# Side-chain edits in a minibinder against an HTH hxlR-type domain-containing protein

The target is an HTH hxlR-type domain-containing protein from the TACK group.

Target sequence: MITKGVLRPDVHFCQCPIKASMGVLGRKWTTLLLRDIGFRKIDRFNNLLESIPGLTPRVLSMRLKELEKDGIIQKTEDKDLIVRWTLTEKGEDTLPILTRLMAFGSKWYAKEVFEDKVPRSLNEIFTKPEAQEIVQRLYES

Starting minibinder sequence: SQAERERELRRIARAAAERARKRGHLSRTSELNLLLDALDLGVDLPTAERIIQEEKRAMFGDQ

This is the structural model for those sequences.
Amino acid sequence: MITKGVLRPDVHFCQCPIKASMGVLGRKWTTLLLRDIGFRKIDRFNNLLESIPGLTPRVLSMRLKELEKDGIIQKTEDKDLIVRWTLTEKGEDTLPILTRLMAFGSKWYAKEVFEDKVPRSLNEIFTKPEAQEIVQRLYES
Amino acid sequence: SQAERERELRRIARAAAERARKRGHLSRTSELNLLLDALDLGVDLPTAERIIQEEKRAMFGDQ
Repeated sequence: MITKGVLRPDVHFCQCPIKASMGVLGRKWTTLLLRDIGFRKIDRFNNLLESIPGLTPRVLSMRLKELEKDGIIQKTEDKDLIVRWTLTEKGEDTLPILTRLMAFGSKWYAKEVFEDKVPRSLNEIFTKPEAQEIVQRLYES
Repeated sequence: SQAERERELRRIARAAAERARKRGHLSRTSELNLLLDALDLGVDLPTAERIIQEEKRAMFGDQ
């Protein structure tokens, strides 16, 4: 199916899609913010600020505005006029990417990630059956 | 209570379906994100899947 061991797209690219994706996802703090908004359901400015060590209010504000402009997150206001950040449909498509990054980091960077430095699969990180099911389905997406 | 958690999940699912109205369906990753909401709320997956399908049917009809 693929010619002579080289994966070639059947359409012309004006820009590499990986490079385009990294224009958004490659900014410092962005993947950690999407992790917290998407997986941890942290949706308020001050809680996001507290959840990521080293993140400043100015940088957080800038990253949230950039993600909103790129259509990855959206603001909502509840009855108390509290601004909450949630993923858009475009933003939801980052969840499988983050799941794959987690699997990669847990396997290859265990020395930095775990106190005992032992590599782990996703099933060893998420031990509740329902969490394992959701994570596996995201991984396969 | 369980009833309150299910009502909250239904509200979230309805909002997600409404945001997807123009497209006419919830994407696979949108449904998985709703299951993440269910886990966060403490709604078991079988119940969550039923609620999500009910809200999809209400918004989009039969798939």

All structures and binding effects described here are computed rather than measured, and may be mistaken.

## 1. Ser30Arg

Ser30Arg, in the binder's second helix, lowers predicted affinity relative to the starting design, which remains the parent sequence. The serine hydrogen-bonds to target Glu92, whereas the arginine lies against that residue and forms a salt bridge. Meanwhile, binder Asn33 loses its packing with target Leu95, as does binder Asp37 with target Lys41. The longer side chain may disturb its neighbours more than the charge pair repays.

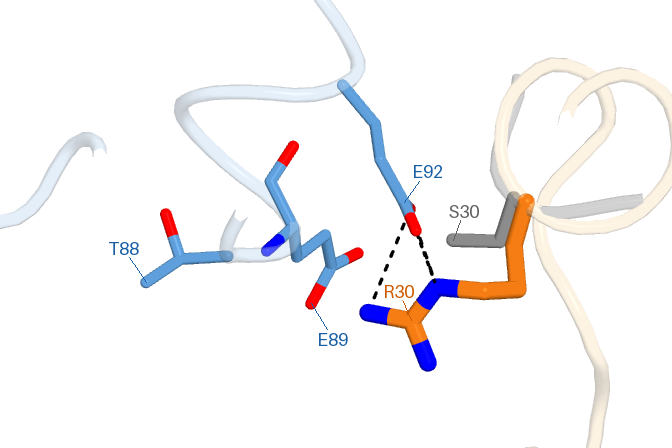
Ser30Arg beside target Thr88, Glu89 and Glu92, with the old side chain in gray, the new one in orange and target residues in blue. Each close-up shows one of several predicted models, with close polar atoms joined by dashes; some don't hold up in repeat predictions, and the text doesn't count them.

## 2. Arg19Glu/Ala20Glu

With Arg19Glu/Ala20Glu in the first helix, the mutant is far less likely to bind, by the model, and is discarded. In the parent sequence, Arg19 only grazes target Gln74 and Ala20 has no consistent partner. The mutant cannot be placed reliably on the target, so its contacts are unknown. Added negative charge near target Glu89 and Glu92 is a plausible cause, though neither edit is tested alone.

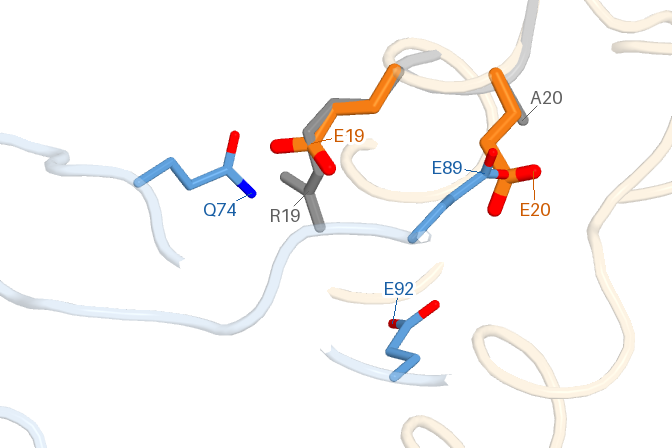
Arg19Glu/Ala20Glu superimposed on the pose of the parent sequence, with target Gln74, Glu89 and Glu92.

## 3. Leu32Ala

Leu32Ala, in the second helix, leaves predicted affinity about the same and is not kept. The leucine rests against target Arg137 and Leu138, while alanine reaches only Leu138. Binder Leu35 gains contact with target Arg137, but packing is lost between binder Asp37 and target Lys41, and between binder Leu39 and target Ala131. A large side chain seems dispensable here, perhaps because Leu35 partly compensates.

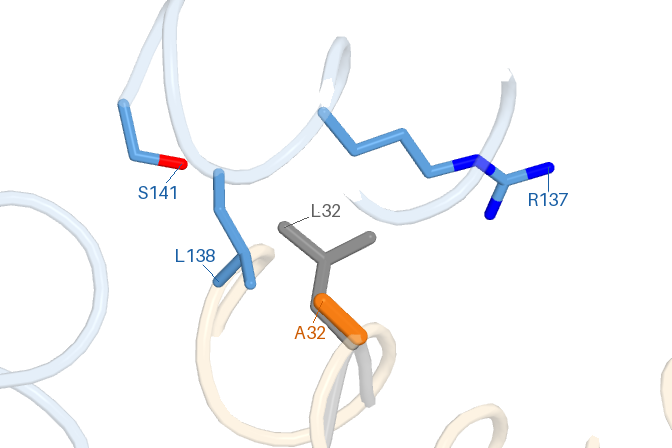
Leu32Ala with target Arg137, Leu138 and Ser141.

## 4. Asn33Tyr/Asp37Ala

Predicted affinity decreases with Asn33Tyr/Asp37Ala, both in the second helix, so the parent sequence stands. Binder Asn33 hydrogen-bonds to target Lys41 and Glu92 and fits against Glu92 and Leu95. Tyrosine extends that packing to target Gly38 and Leu87, but exchanges the original hydrogen bonds for one to the Gly38 backbone. Alanine gives up the salt bridge and packing with target Lys41, and binder Leu39 shifts from target Ala131 to Glu130. Together the edits strip polar partners from the target lysine, which may outweigh the added aromatic contact.

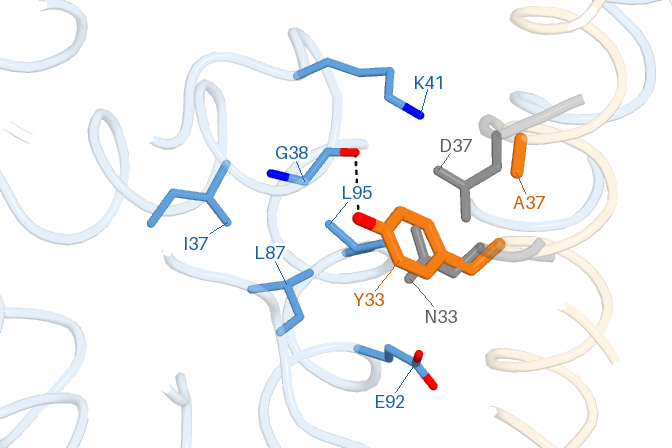
Asn33Tyr/Asp37Ala among target Gly38, Lys41, Leu87, Glu92 and Leu95.

## 5. Val43Glu/Glu49Tyr

The Val43Glu/Glu49Tyr mutant is about as likely to bind as the parent sequence, by the model, and is set aside. Binder position 43, in a loop, makes no lasting target contact with either side chain. In the third helix, the salt bridge from Glu49 to target Arg137 gives way to tyrosine hydrogen bonds with target Glu133 and Arg137, possibly an even exchange. Binder Leu39 again moves from target Ala131 to Glu130, and binder Asp37 loses its packing with target Lys41.

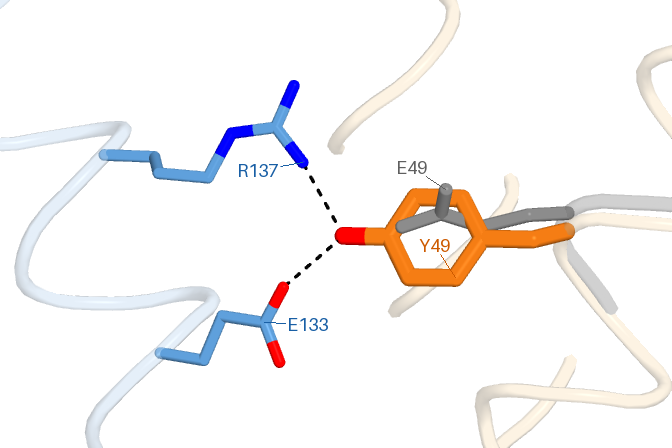
Glu49Tyr with target Glu133 and Arg137.

## 6. Arg23Asn

Arg23Asn, in the first helix, makes little difference to predicted affinity and is not carried forward. The arginine lies along target Glu89 and forms a salt bridge with it; asparagine offers a hydrogen bond instead. A neutral polar partner apparently serves this carboxylate about as well as a charged one.

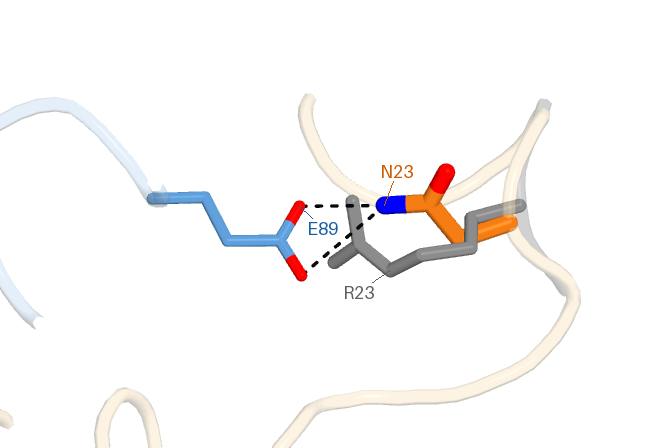
Arg23Asn next to target Glu89.

## 7. Arg19Lys

Predicted affinity is essentially unchanged by Arg19Lys in the first helix, and the arginine stays. Lysine preserves the positive charge and turns a glancing contact with target Gln74 into a hydrogen bond. Such a peripheral bond may add little because water competes for both partners.

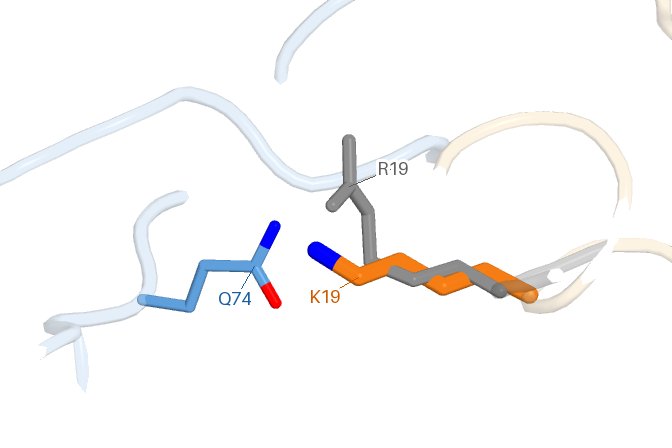
Arg19Lys next to target Gln74.

## 8. Asp40Asn

Asp40Asn, in the second helix, increases predicted affinity, and this mutant becomes the parent sequence. Both aspartate and asparagine sit against target Lys41, so the contacts do not explain the gain. One possibility is that a neutral amide sheds water more cheaply than a carboxylate that forms no salt bridge in return.

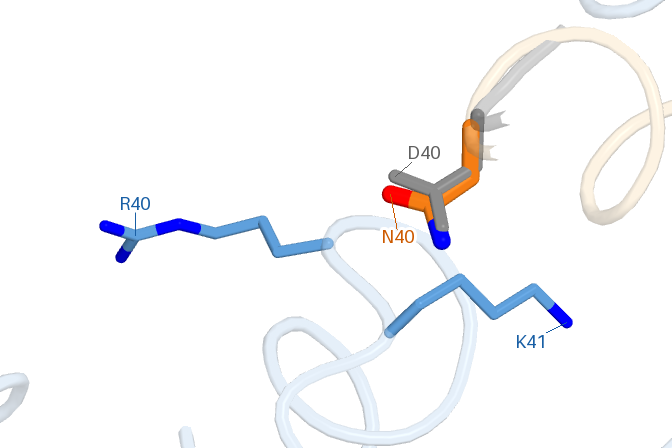
Asp40Asn with target Arg40 and Lys41.

## 9. Thr29Val/Asp37Ser

Against the new parent sequence, Thr29Val/Asp37Ser in the second helix gives similar predicted affinity, and neither edit is retained. Binder Thr29 hydrogen-bonds to target Asp93 and touches Pro96. Valine, similar in shape but nonpolar, loses the bond and rests against target Glu92 and Pro96. Serine at binder position 37 only brushes target Lys41, where aspartate has both packing and a salt bridge. Neither polar interaction appears essential, although the edits could have offsetting effects.

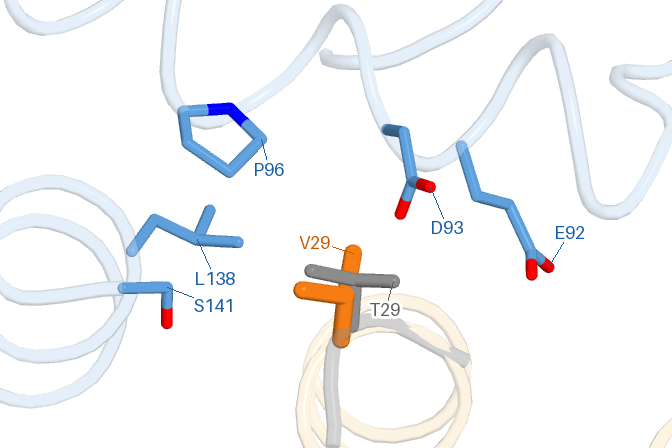
Thr29Val among target Glu92, Asp93, Pro96, Leu138 and Ser141.

## 10. Ser27Arg/Glu49Lys

With Ser27Arg in the loop before the second helix and Glu49Lys in the third helix, the mutant is more likely to bind, by the model. Both edits join Asp40Asn in the parent sequence.

Binder Ser27 has no regular contact with the target. Arginine reaches across to form salt bridges with target Glu92 and Asp93, while lying against Glu89 and hydrogen-bonding to its backbone. A long side chain ending in a positive guanidinium group suits this acidic cluster. At binder position 49, the charge reversal switches the salt bridge from target Arg137 to Glu133, leaving the lysine near the like charge of Arg137. The loop's new contacts offer an appealing explanation, but the gain can be assigned only to the pair.

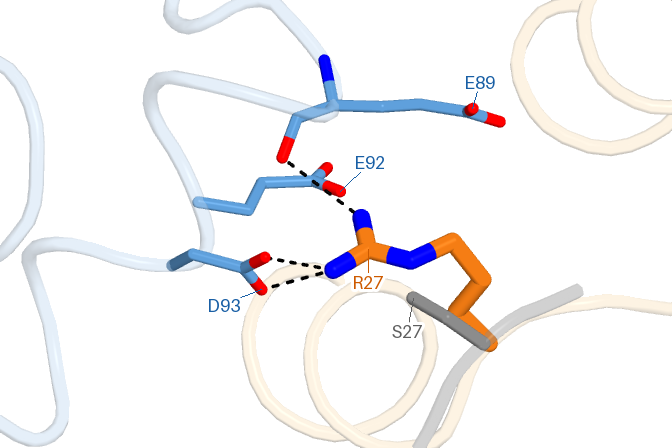
Ser27Arg with target Glu89, Glu92 and Asp93.

## 11. Ser1Gly/Arg7Glu

Ser1Gly/Arg7Glu, at the binder's N-terminus and in its first helix, has no clear effect on predicted affinity and is not adopted. Neither position engages the target before or after editing. Binder Arg28 comes close to the similarly charged target Arg137, with no evident net cost.

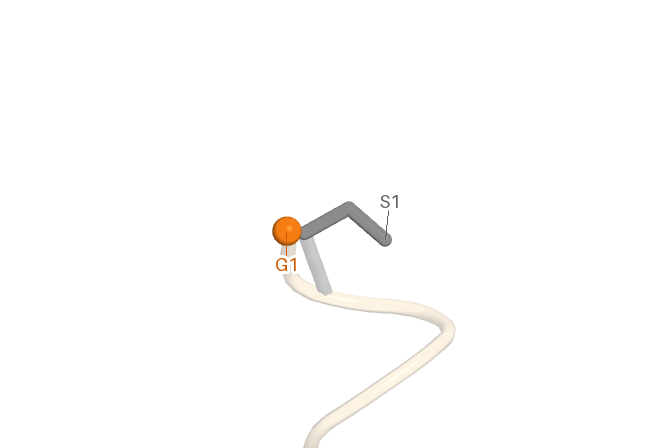
Ser1Gly, with no target residue near enough to be drawn.

## 12. Ala20Val/Leu39Ser

Predicted affinity holds roughly level with Ala20Val/Leu39Ser, and the parent sequence is unchanged. At position 20 in the first helix, valine, like alanine, only skims target Glu89. In the second helix, serine gives up the hydrophobic contact of Leu39 with target Ala131 and Ile134. Binder Leu36 gains packing with target Leu95, which may help to balance that loss.

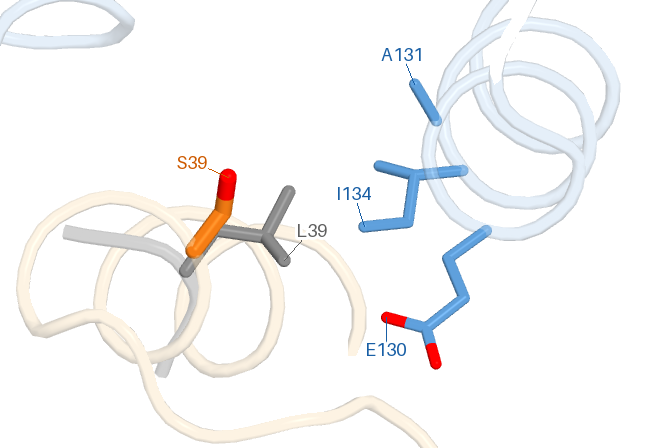
Leu39Ser with target Glu130, Ala131 and Ile134.

## 13. Arg27Glu/Lys49Ala

Predicted affinity is lower for Arg27Glu/Lys49Ala, so the parent sequence keeps both basic residues. Glutamate in the binder loop loses the arginine's salt bridges to target Glu92 and Asp93, along with its packing and backbone hydrogen bond at Glu89; the acidic cluster probably repels it. Alanine in the third helix loses the salt bridge to target Glu133. It also removes a positive charge near target Arg137, although binder Arg28 now approaches that residue. The result supports the value of Arg27 and Lys49 together, without separating them.

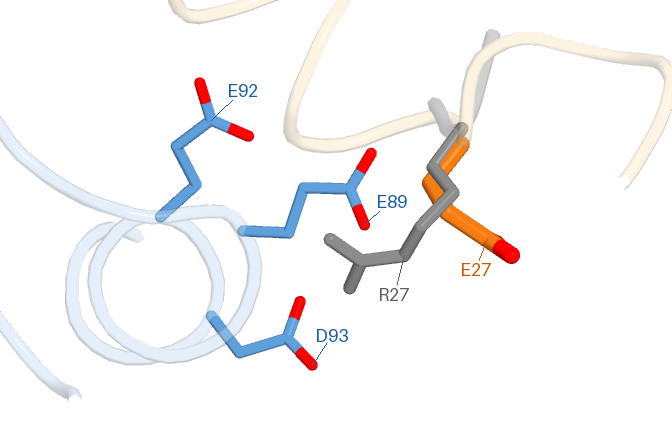
Arg27Glu with target Glu89, Glu92 and Asp93.

## 14. Ile12Leu

The first-helix mutant Ile12Leu is, by the model, about as likely to bind as the parent sequence, and is not kept. Neither residue makes persistent contact with the target, and exchanging hydrophobic side chains of equal size presumably leaves the helix much as it is.

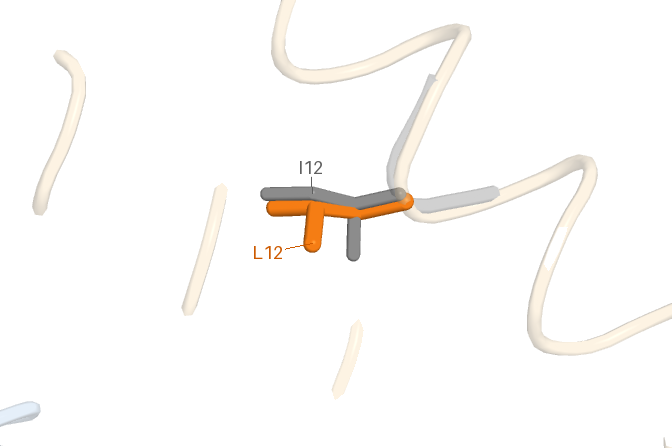
Ile12Leu, with no target residue within drawing range.

## 15. Asp37Asn

Asp37Asn, in the second helix, leaves predicted affinity about where it is, and the aspartate remains. Asparagine still lies against target Lys41 but cannot form the salt bridge. Elsewhere, binder Leu36 gains contact with target Leu95, and binder Arg28 nears the positive target Arg137. Together with mutant 9, this suggests that the salt bridge is dispensable and that its loss alone is unlikely to explain mutant 4.

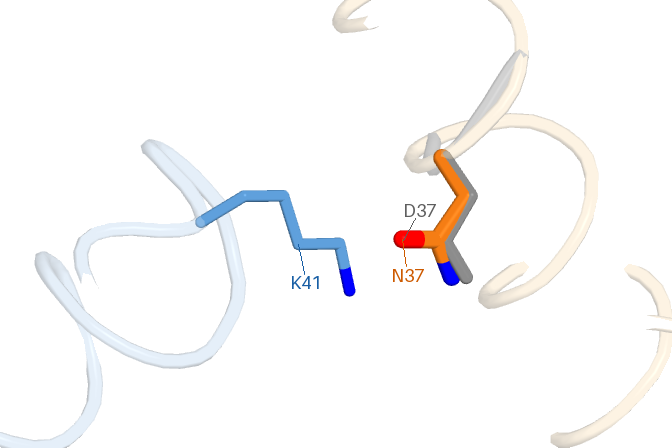
Asp37Asn next to target Lys41.

## 16. Lys22Arg

No appreciable change in predicted affinity follows Lys22Arg in the first helix, and the edit is dropped. The charge is conserved and neither side chain has a stable partner on the target, which is consistent with the outcome.

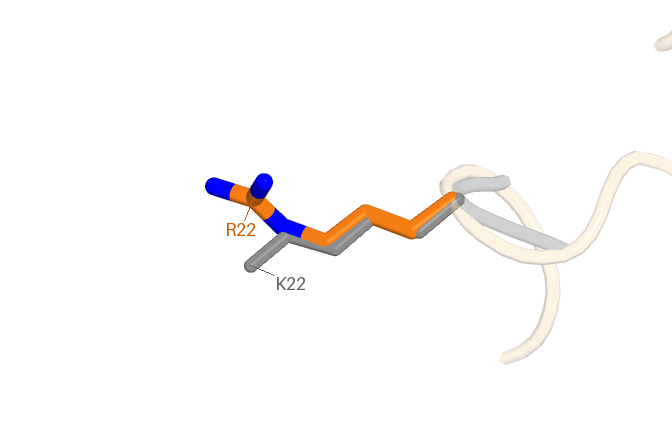
Lys22Arg, with no target residue close enough to appear.

## 17. Leu9Phe/Asp44Ser

Leu9Phe/Asp44Ser roughly matches the parent sequence in predicted affinity and is not taken forward. Position 9, in the first helix, has no sustained target contact as leucine or phenylalanine. Position 44, in the loop before the third helix, meets target Glu130 only marginally as either aspartate or serine. Removing a negative charge at so light a contact seems to matter little.

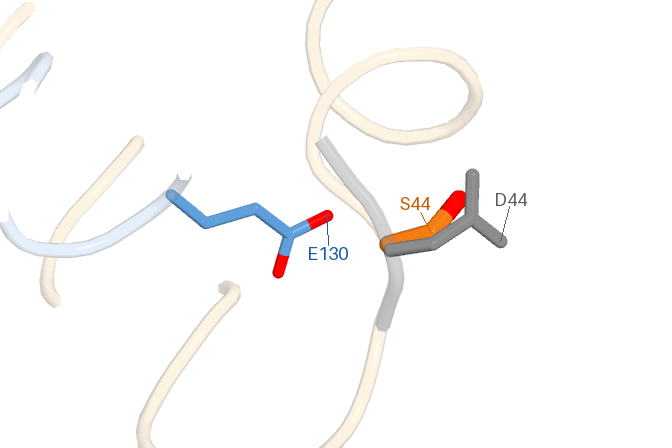
Asp44Ser next to target Glu130.

## The final design and what the predictions favor

The best design overall is mutant 10, which carries Ser27Arg/Asp40Asn/Glu49Lys. Its predicted affinity is far higher than that of the starting design, and its interface is modelled with confidence.

Final sequence: SQAERERELRRIARAAAERARKRGHLRRTSELNLLLDALNLGVDLPTAKRIIQEEKRAMFGDQ

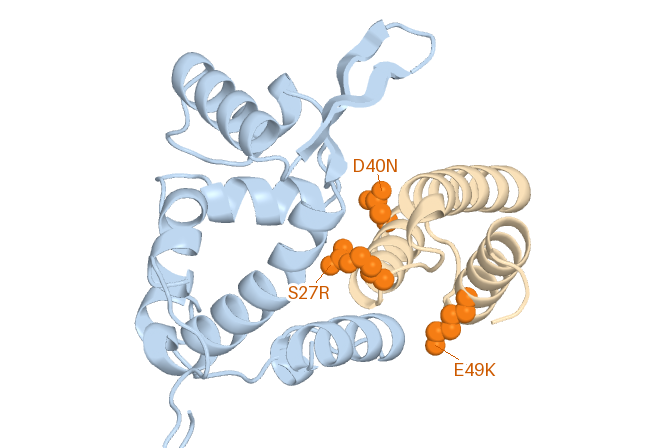
The whole final complex, with the target in pale blue, the binder in pale orange and the side chains changed by Ser27Arg/Asp40Asn/Glu49Lys as orange spheres.

The predictions favor a binder whose second helix combines hydrophobic packing with compact polar side chains. Binder Leu35 and Leu36, with Leu45 from the third helix, gather around target Ile134. Leu36 also meets target Phe39, and Leu45 makes a backbone hydrogen bond to target Glu130. These leucines are never edited, so their importance is inferred from structure alone. Among the polar residues, the model prefers a small Ser30 facing target Glu92 and a neutral Asn40 against target Lys41, and it supports keeping Asn33, which links those two target residues.

On either side of this helix, the predictions favor long, positive side chains, tested only as a pair: Arg27 at the target's Glu89, Glu92 and Asp93 cluster, and Lys49 at target Glu133. Binder positions 23, 29, 32, 37 and 39 contact the target but each tolerate at least one substitution, and the edits away from the interface bring no predicted gain.

The changes to avoid, by the model, are arginine at binder position 30, tyrosine at 33 combined with alanine at 37, glutamate at 27 combined with alanine at 49 and, above all, paired glutamates at 19 and 20.